# A nanobody against an archaeal ArnR1-like winged helix domain

The target was an archaeal protein containing an ArnR1-like winged helix-turn-helix domain.

Target sequence: MKVPQEKQKYRSKGRIFADILKAVQDEGKARTTHILYKSNLSHDRLSKYLINLEESGLLVRTEDGEKVLYEITDKGQRFIAEFKRMEAFADAFGLDI

Starting nanobody: QVQLVESGGGSVQAGGSLRLSCAASGSTYRIRAAAWFRQAPGKGREGVAVIGTMFFSYDAVKGRFTISQDNAKNTLYLQMNSLKPEDTAMYYCAAGNRVLSRSFALEEEDYKYWGQGTQVTVSS

All structures and outcomes here are model-based predictions, untested by experiment. Residues are numbered sequentially along each chain, without an antibody numbering scheme.

In the starting design, the nanobody's framework, CDR1 and CDR2 lay against the target's N-terminal tail. CDR3 met the target's helices around Asp19, Lys22, Tyr37 and Lys38 and formed salt bridges with target Lys22, Lys84 and Glu87. Each candidate carried changes to the nanobody and was compared with its parent, the best design up to that point.

## Valine in place of Gly52

Valine at this CDR2 position brought a large predicted loss. Gly52 had only grazed target Val3 and Pro4, and with valine the complex could not be modelled reliably. A branched side chain may have crowded the tail where glycine left room.

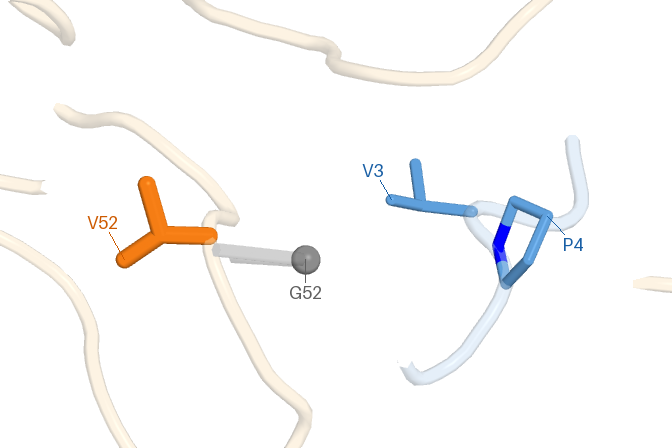
Valine in place of Gly52 near target Val3 and Pro4, with the old side chain in gray, the new in orange and target residues in blue. Each close-up shows one of several predicted models, with close polar atoms joined by dashes; the discussion ignores those that don't recur across predictions.

## Threonine in place of Ser103

Computed binding fell sharply with threonine at this CDR3 position. Ser103 had hydrogen-bonded to the backbone of target Asp19 and Lys38 and touched target Lys22; the candidate had no dependable binding arrangement. Threonine keeps the hydroxyl, so its extra methyl group probably did not fit.

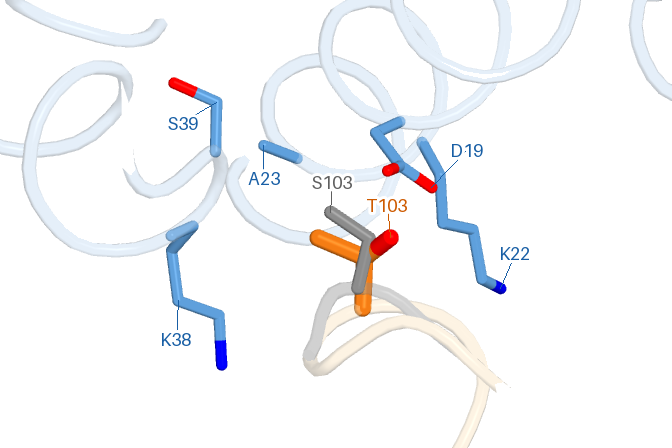
Threonine in place of Ser103, with target Asp19, Lys22 and Lys38.

## Glutamate in place of Asp110

This CDR3 change produced a large predicted gain. Aspartate had formed a salt bridge with target Lys84. Glutamate, one methylene longer, kept it and reached target Arg15 too, although it lay near the like-charged target Glu87 and the nanobody's Glu109 lost its bridge to Lys84.

In CDR2, Gly52 and Thr53 also gained backbone hydrogen bonds to target Gln5 and Glu6, so the benefit may have extended beyond the longer reach. This candidate became the parent.

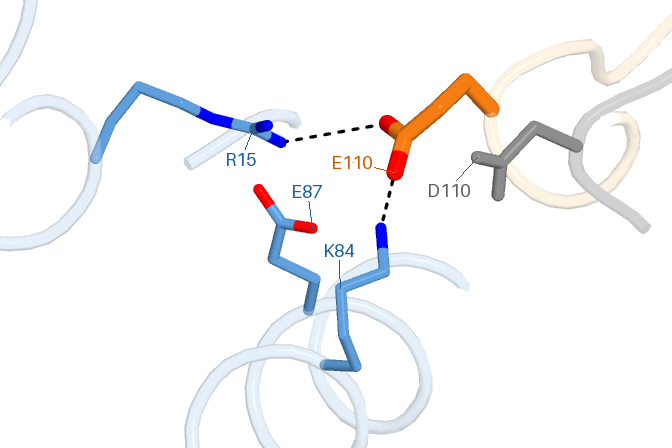
Glutamate in place of Asp110, with target Arg15, Lys84 and Glu87.

## Tryptophan in place of Arg102

Tryptophan in CDR3 sent computed binding far down. Arg102 had rested against target Tyr37, Lys38 and Asn40, its side chain hydrogen-bonding to the backbone of Tyr37 and its main chain to the other two. The candidate's placement was uncertain. A rigid indole probably could not reproduce arginine's flexible reach and polar tip.

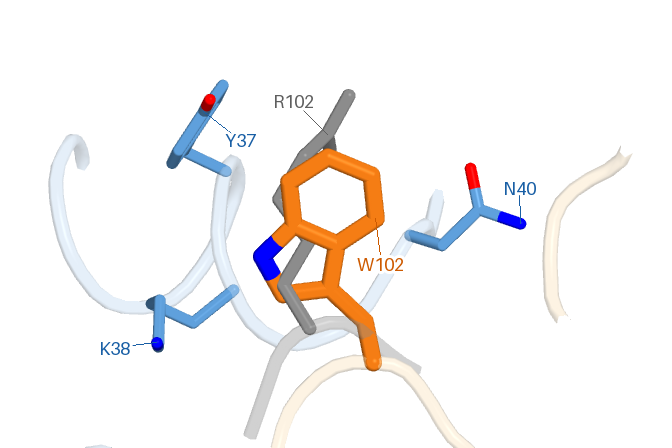
Tryptophan in place of Arg102, with target Tyr37, Lys38 and Asn40.

## Arginine in place of Met54, leucine in place of Phe104

Together these changes caused a large predicted loss. Met54 in CDR2 had contacted target Lys9, Arg11 and Asn40, while Phe104 in CDR3 had covered target Ala18, Asp19 and Lys22. No reliable complex emerged. Arginine brought positive charge to a basic patch and leucine removed a broad ring, and either could have been responsible.

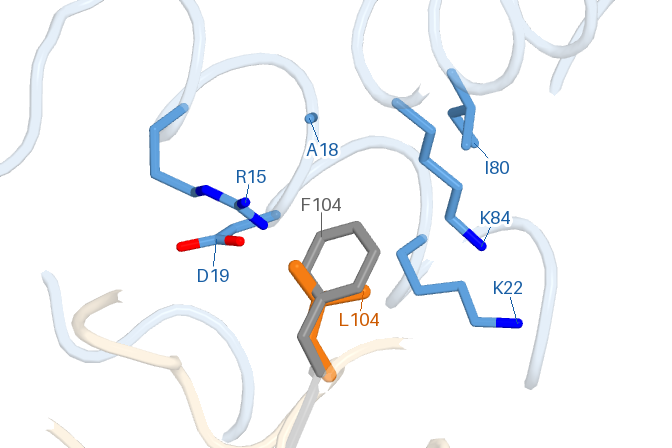
Leucine in place of Phe104, with target Ala18, Asp19 and Lys22.

## Isoleucine in place of Ser101, asparagine in place of Arg102

Computed binding dropped steeply with this CDR3 pair. Ser101 had hydrogen-bonded to target Asp19 and touched target Ser39, but the candidate could not be placed with confidence. Isoleucine has no hydroxyl, and asparagine may be too short to replace arginine's bond to target Tyr37. Their effects were not separated.

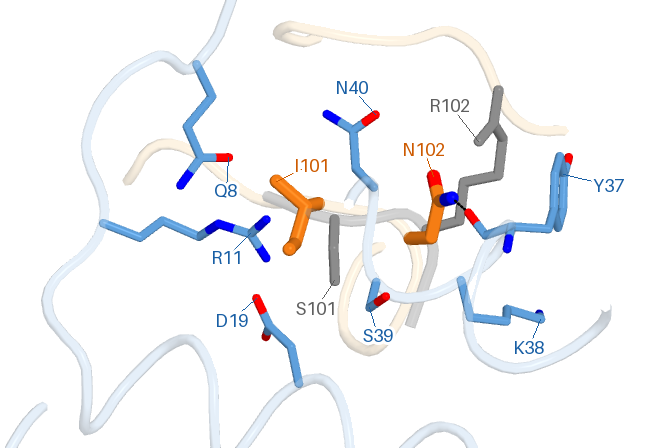
Isoleucine in place of Ser101 and asparagine in place of Arg102, with target Asp19, Tyr37, Lys38 and Ser39.

## Tyrosine in place of Arg30, serine in place of Arg32

These CDR1 changes gave a predicted loss. Arg30 had skimmed target Asp96, and Arg32 had leaned on target Pro4. Tyrosine only brushed target Lys9, and serine was barely within reach of target Val3 and Lys9.

New contacts appeared elsewhere, but Thr53 lost its backbone bond to target Glu6, and Met54 left target Lys9 and Arg11. The pair may have loosened CDR2's hold on the tail.

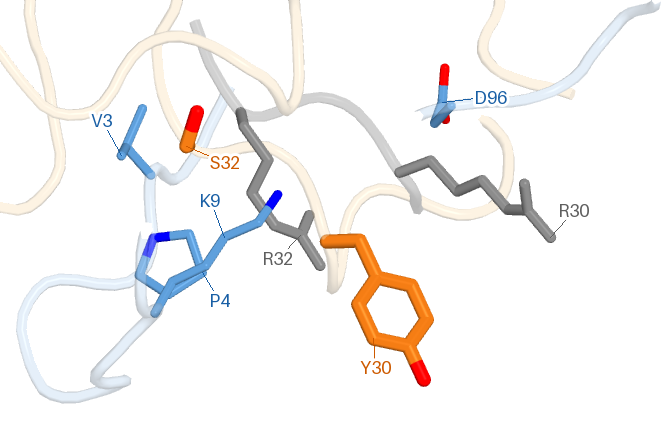
Tyrosine in place of Arg30 and serine in place of Arg32, with target Val3, Pro4, Lys9 and Asp96.

## Serine in place of Thr53

Computed binding was essentially unchanged by this CDR2 change. Serine kept the backbone bond to target Glu6 and exchanged threonine's packing against target Pro4 for a hydrogen bond to that residue's backbone. The methyl group seemed dispensable, and the parent was retained.

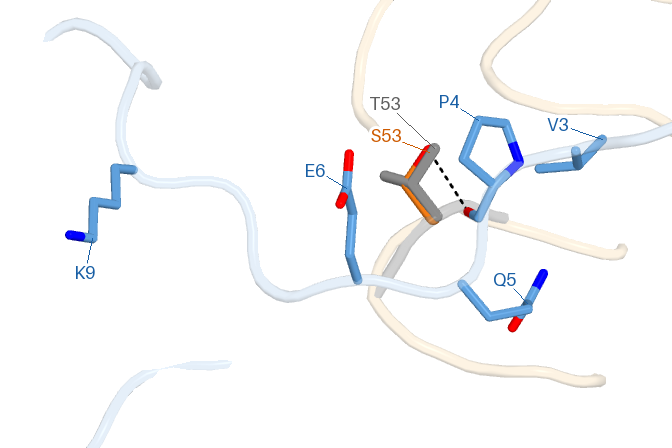
Serine in place of Thr53, with target Pro4, Gln5 and Glu6.

## Methionine in place of Ile31

Methionine in CDR1 lowered computed binding. Both side chains touched target Met1, so the local contacts did not explain the result. Farther away, Met54 lost contact with target Lys9 and Lys112 lost a salt bridge to target Asp96, suggesting a small shift in the complex.

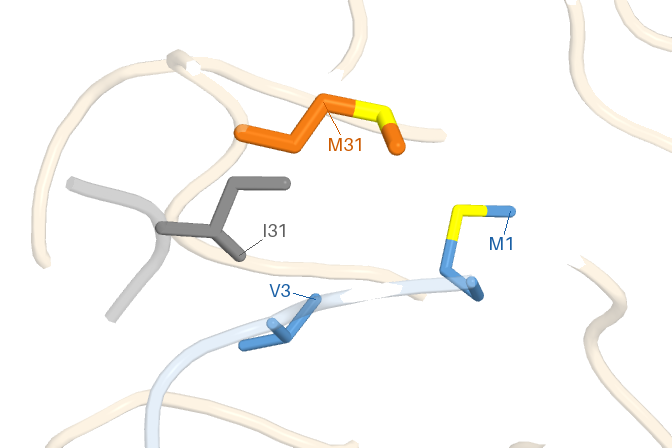
Methionine in place of Ile31, with target Met1 and Val3.

## Threonine in place of Phe55, leucine in place of Arg102

A large predicted loss followed these changes. Position 55 in CDR2 made only glancing contact with the target in either form. Leucine kept the main-chain bonds at 102 but gave up the hydrogen bond to target Tyr37 and the packing against target Asn40. This suggested a cost to losing arginine, although threonine may have contributed.

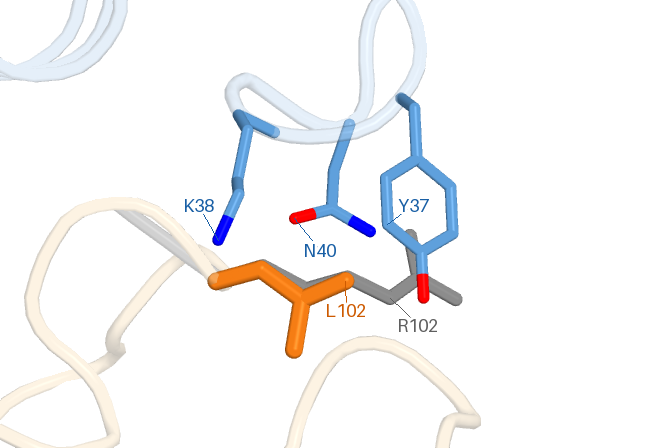
Leucine in place of Arg102, with target Tyr37, Lys38 and Asn40.

## Isoleucine in place of Met54, serine in place of Phe56

Computed binding went up with this CDR2 pair. Isoleucine kept methionine's contacts with target Lys9, Arg11 and Asn40 and added target Lys7, while serine largely gave up phenylalanine's contact with target Gln5. Thr53 settled against target Glu6 and Lys9, and Ser103 against target Ala23, although Glu110 lost its bridge to target Arg15.

A branched hydrophobe may suit the aliphatic stems of these basic residues, but neither change could be credited alone. Both were carried forward in the new parent.

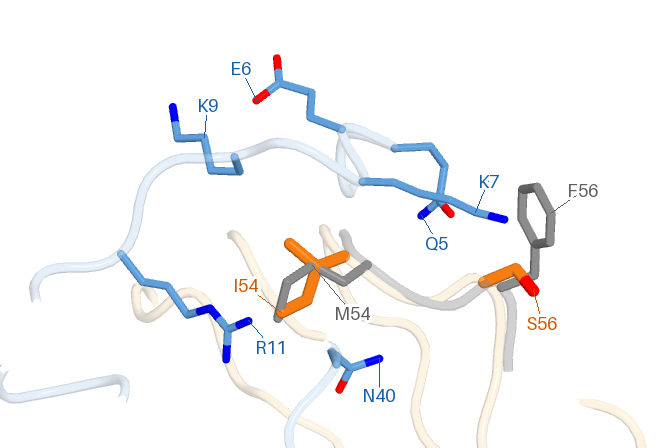
Isoleucine in place of Met54 and serine in place of Phe56, with target Gln5, Lys7, Lys9, Arg11 and Asn40.

## Tyrosine in place of both Val99 and Arg102

The result of these CDR3 changes was a predicted loss. Tyr99 touched target Lys9, as valine had. Tyr102 preserved arginine's packing and main-chain bonds but lacked its side-chain bond to target Tyr37. Ile54 also lost target Lys7, and Ser103 lost target Ala23. A ring could thus be accommodated at 102, though perhaps at the price of the polar contact.

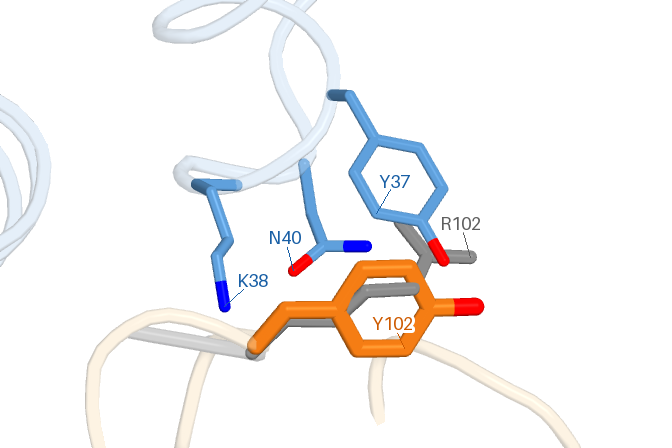
Tyrosine in place of Arg102, with target Tyr37, Lys38 and Asn40.

## Histidine in place of Thr53, arginine in place of Ile54

This CDR2 pair reduced computed binding greatly. His53 made no lasting contact where threonine had held target Glu6 and Lys9. Arg54 left isoleucine's basic patch, keeping only a new main-chain bond to target Tyr37, and CDR3 lost contacts too. Charge repulsion would fit both candidates containing Arg54, though neither isolated it.

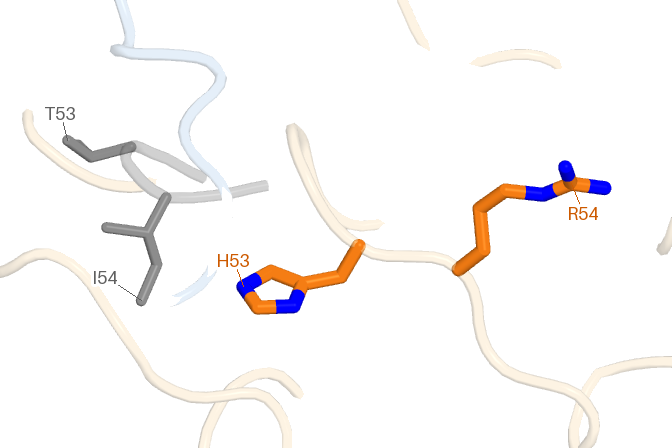
Histidine in place of Thr53 and arginine in place of Ile54, with the old binder laid onto the new pose and no target residue close enough to draw.

## Aspartate in place of Ser56

Aspartate in CDR2 left computed binding about level. Serine had scarcely reached target Gln5, whereas aspartate formed a salt bridge with target Lys7, and Glu110 regained target Arg15. Exposed ion pairs often barely repay the cost of shedding water, which may explain the even result. The parent kept serine.

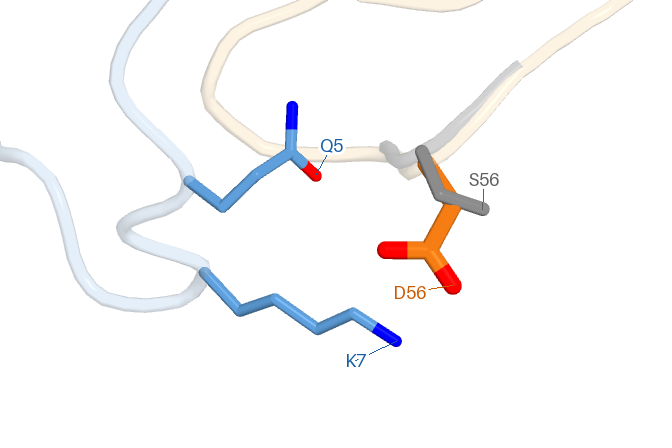
Aspartate in place of Ser56, with target Gln5 and Lys7.

## Alanine in place of Val99

Computed binding went down with alanine in CDR3. It still touched target Lys9, but Ile54 lost target Lys7 and Ser103 lost target Ala23, as in the candidate containing Tyr99. Valine's intermediate size may have helped to seat the neighboring loops.

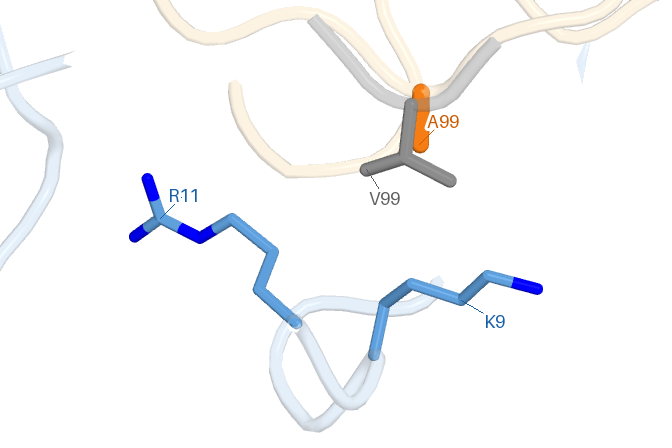
Alanine in place of Val99, with target Lys9 and Arg11.

## Histidine in place of Thr53, leucine in place of Arg102

The predicted loss from this combination was large. Here His53 kept the backbone bond to target Glu6 and the contact with target Lys9, and added a hydrogen bond to the backbone of target Pro4. Leu102 again lacked the bond to target Tyr37 and the packing against target Asn40. The contacts pointed toward leucine, without clearing histidine.

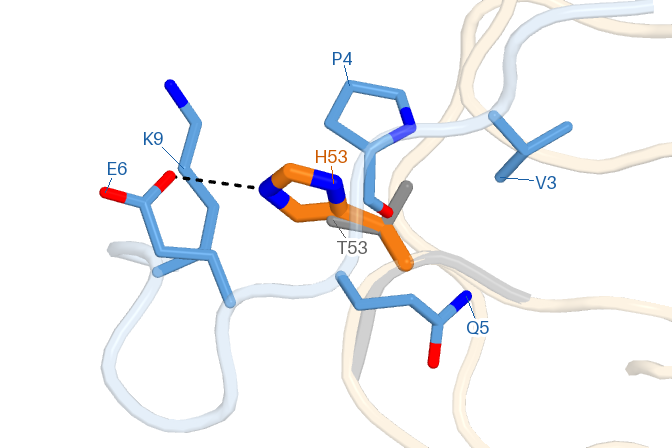
Histidine in place of Thr53, with target Pro4, Glu6 and Lys9.

## Methionine in place of Ala34

Methionine at this CDR1 position led to a predicted loss. It kept alanine's contact with target Met1 and reached target Val3, but framework residues Asn74 and Thr75 lost their backbone bonds to Met1. The larger side chain probably nudged the target's N-terminus out of position.

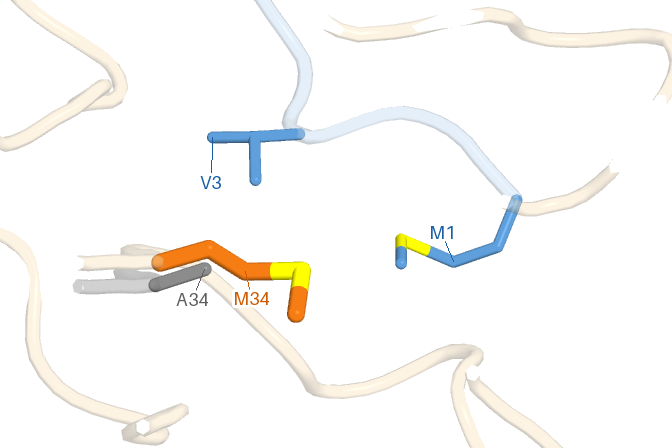
Methionine in place of Ala34, with target Met1 and Val3.

## What the predictions favor for this target

The best design carried isoleucine in place of Met54, serine in place of Phe56 and glutamate in place of Asp110. Its interface was modelled confidently, with a large predicted gain over the start.

Final nanobody: QVQLVESGGGSVQAGGSLRLSCAASGSTYRIRAAAWFRQAPGKGREGVAVIGTIFSSYDAVKGRFTISQDNAKNTLYLQMNSLKPEDTAMYYCAAGNRVLSRSFALEEEEYKYWGQGTQVTVSS

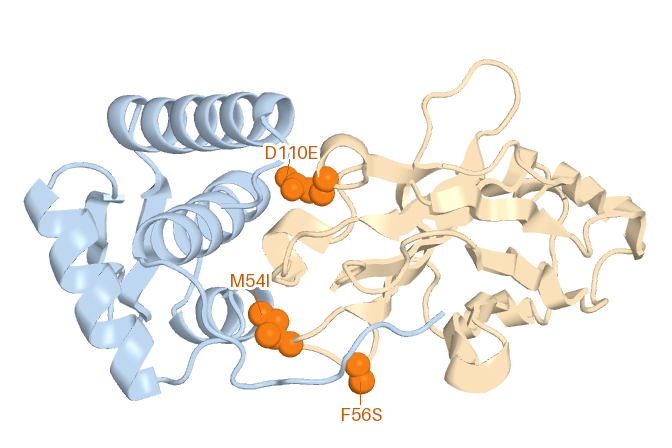
The whole final complex, with the target in pale blue, the binder in pale orange and side chains that differ from the start as orange spheres.

Along the target's tail, the predictions favored preserving backbone hydrogen bonds from the nanobody's framework and CDR2. That meant keeping Ile31 and Ala34 beside target Met1, glycine at 52, and threonine or serine at 53. Position 54 appeared to suit an uncharged hydrophobe against target Lys7, Lys9 and Arg11, supported by Val99, while serine and aspartate served equally at 56.

At the helices, the predictions favored the original CDR3 core: small hydroxyl-bearing Ser101 and Ser103 at target Asp19, Arg102 reaching the backbone of target Tyr37, and aromatic Phe104 over target Ala18 and Lys22. Support for Ser101 and Phe104 came only from paired changes. Around this core, the nanobody's Arg98, Glu107 and Glu110 complemented target Glu87, Lys22 and Lys84 respectively, with the longer acid preferred at 110.

The models argued against added bulk at nanobody positions 34, 52 and 103, against replacing Arg102 and, less certainly, against positive charge at 54. An extra contact or salt bridge did not by itself raise computed binding.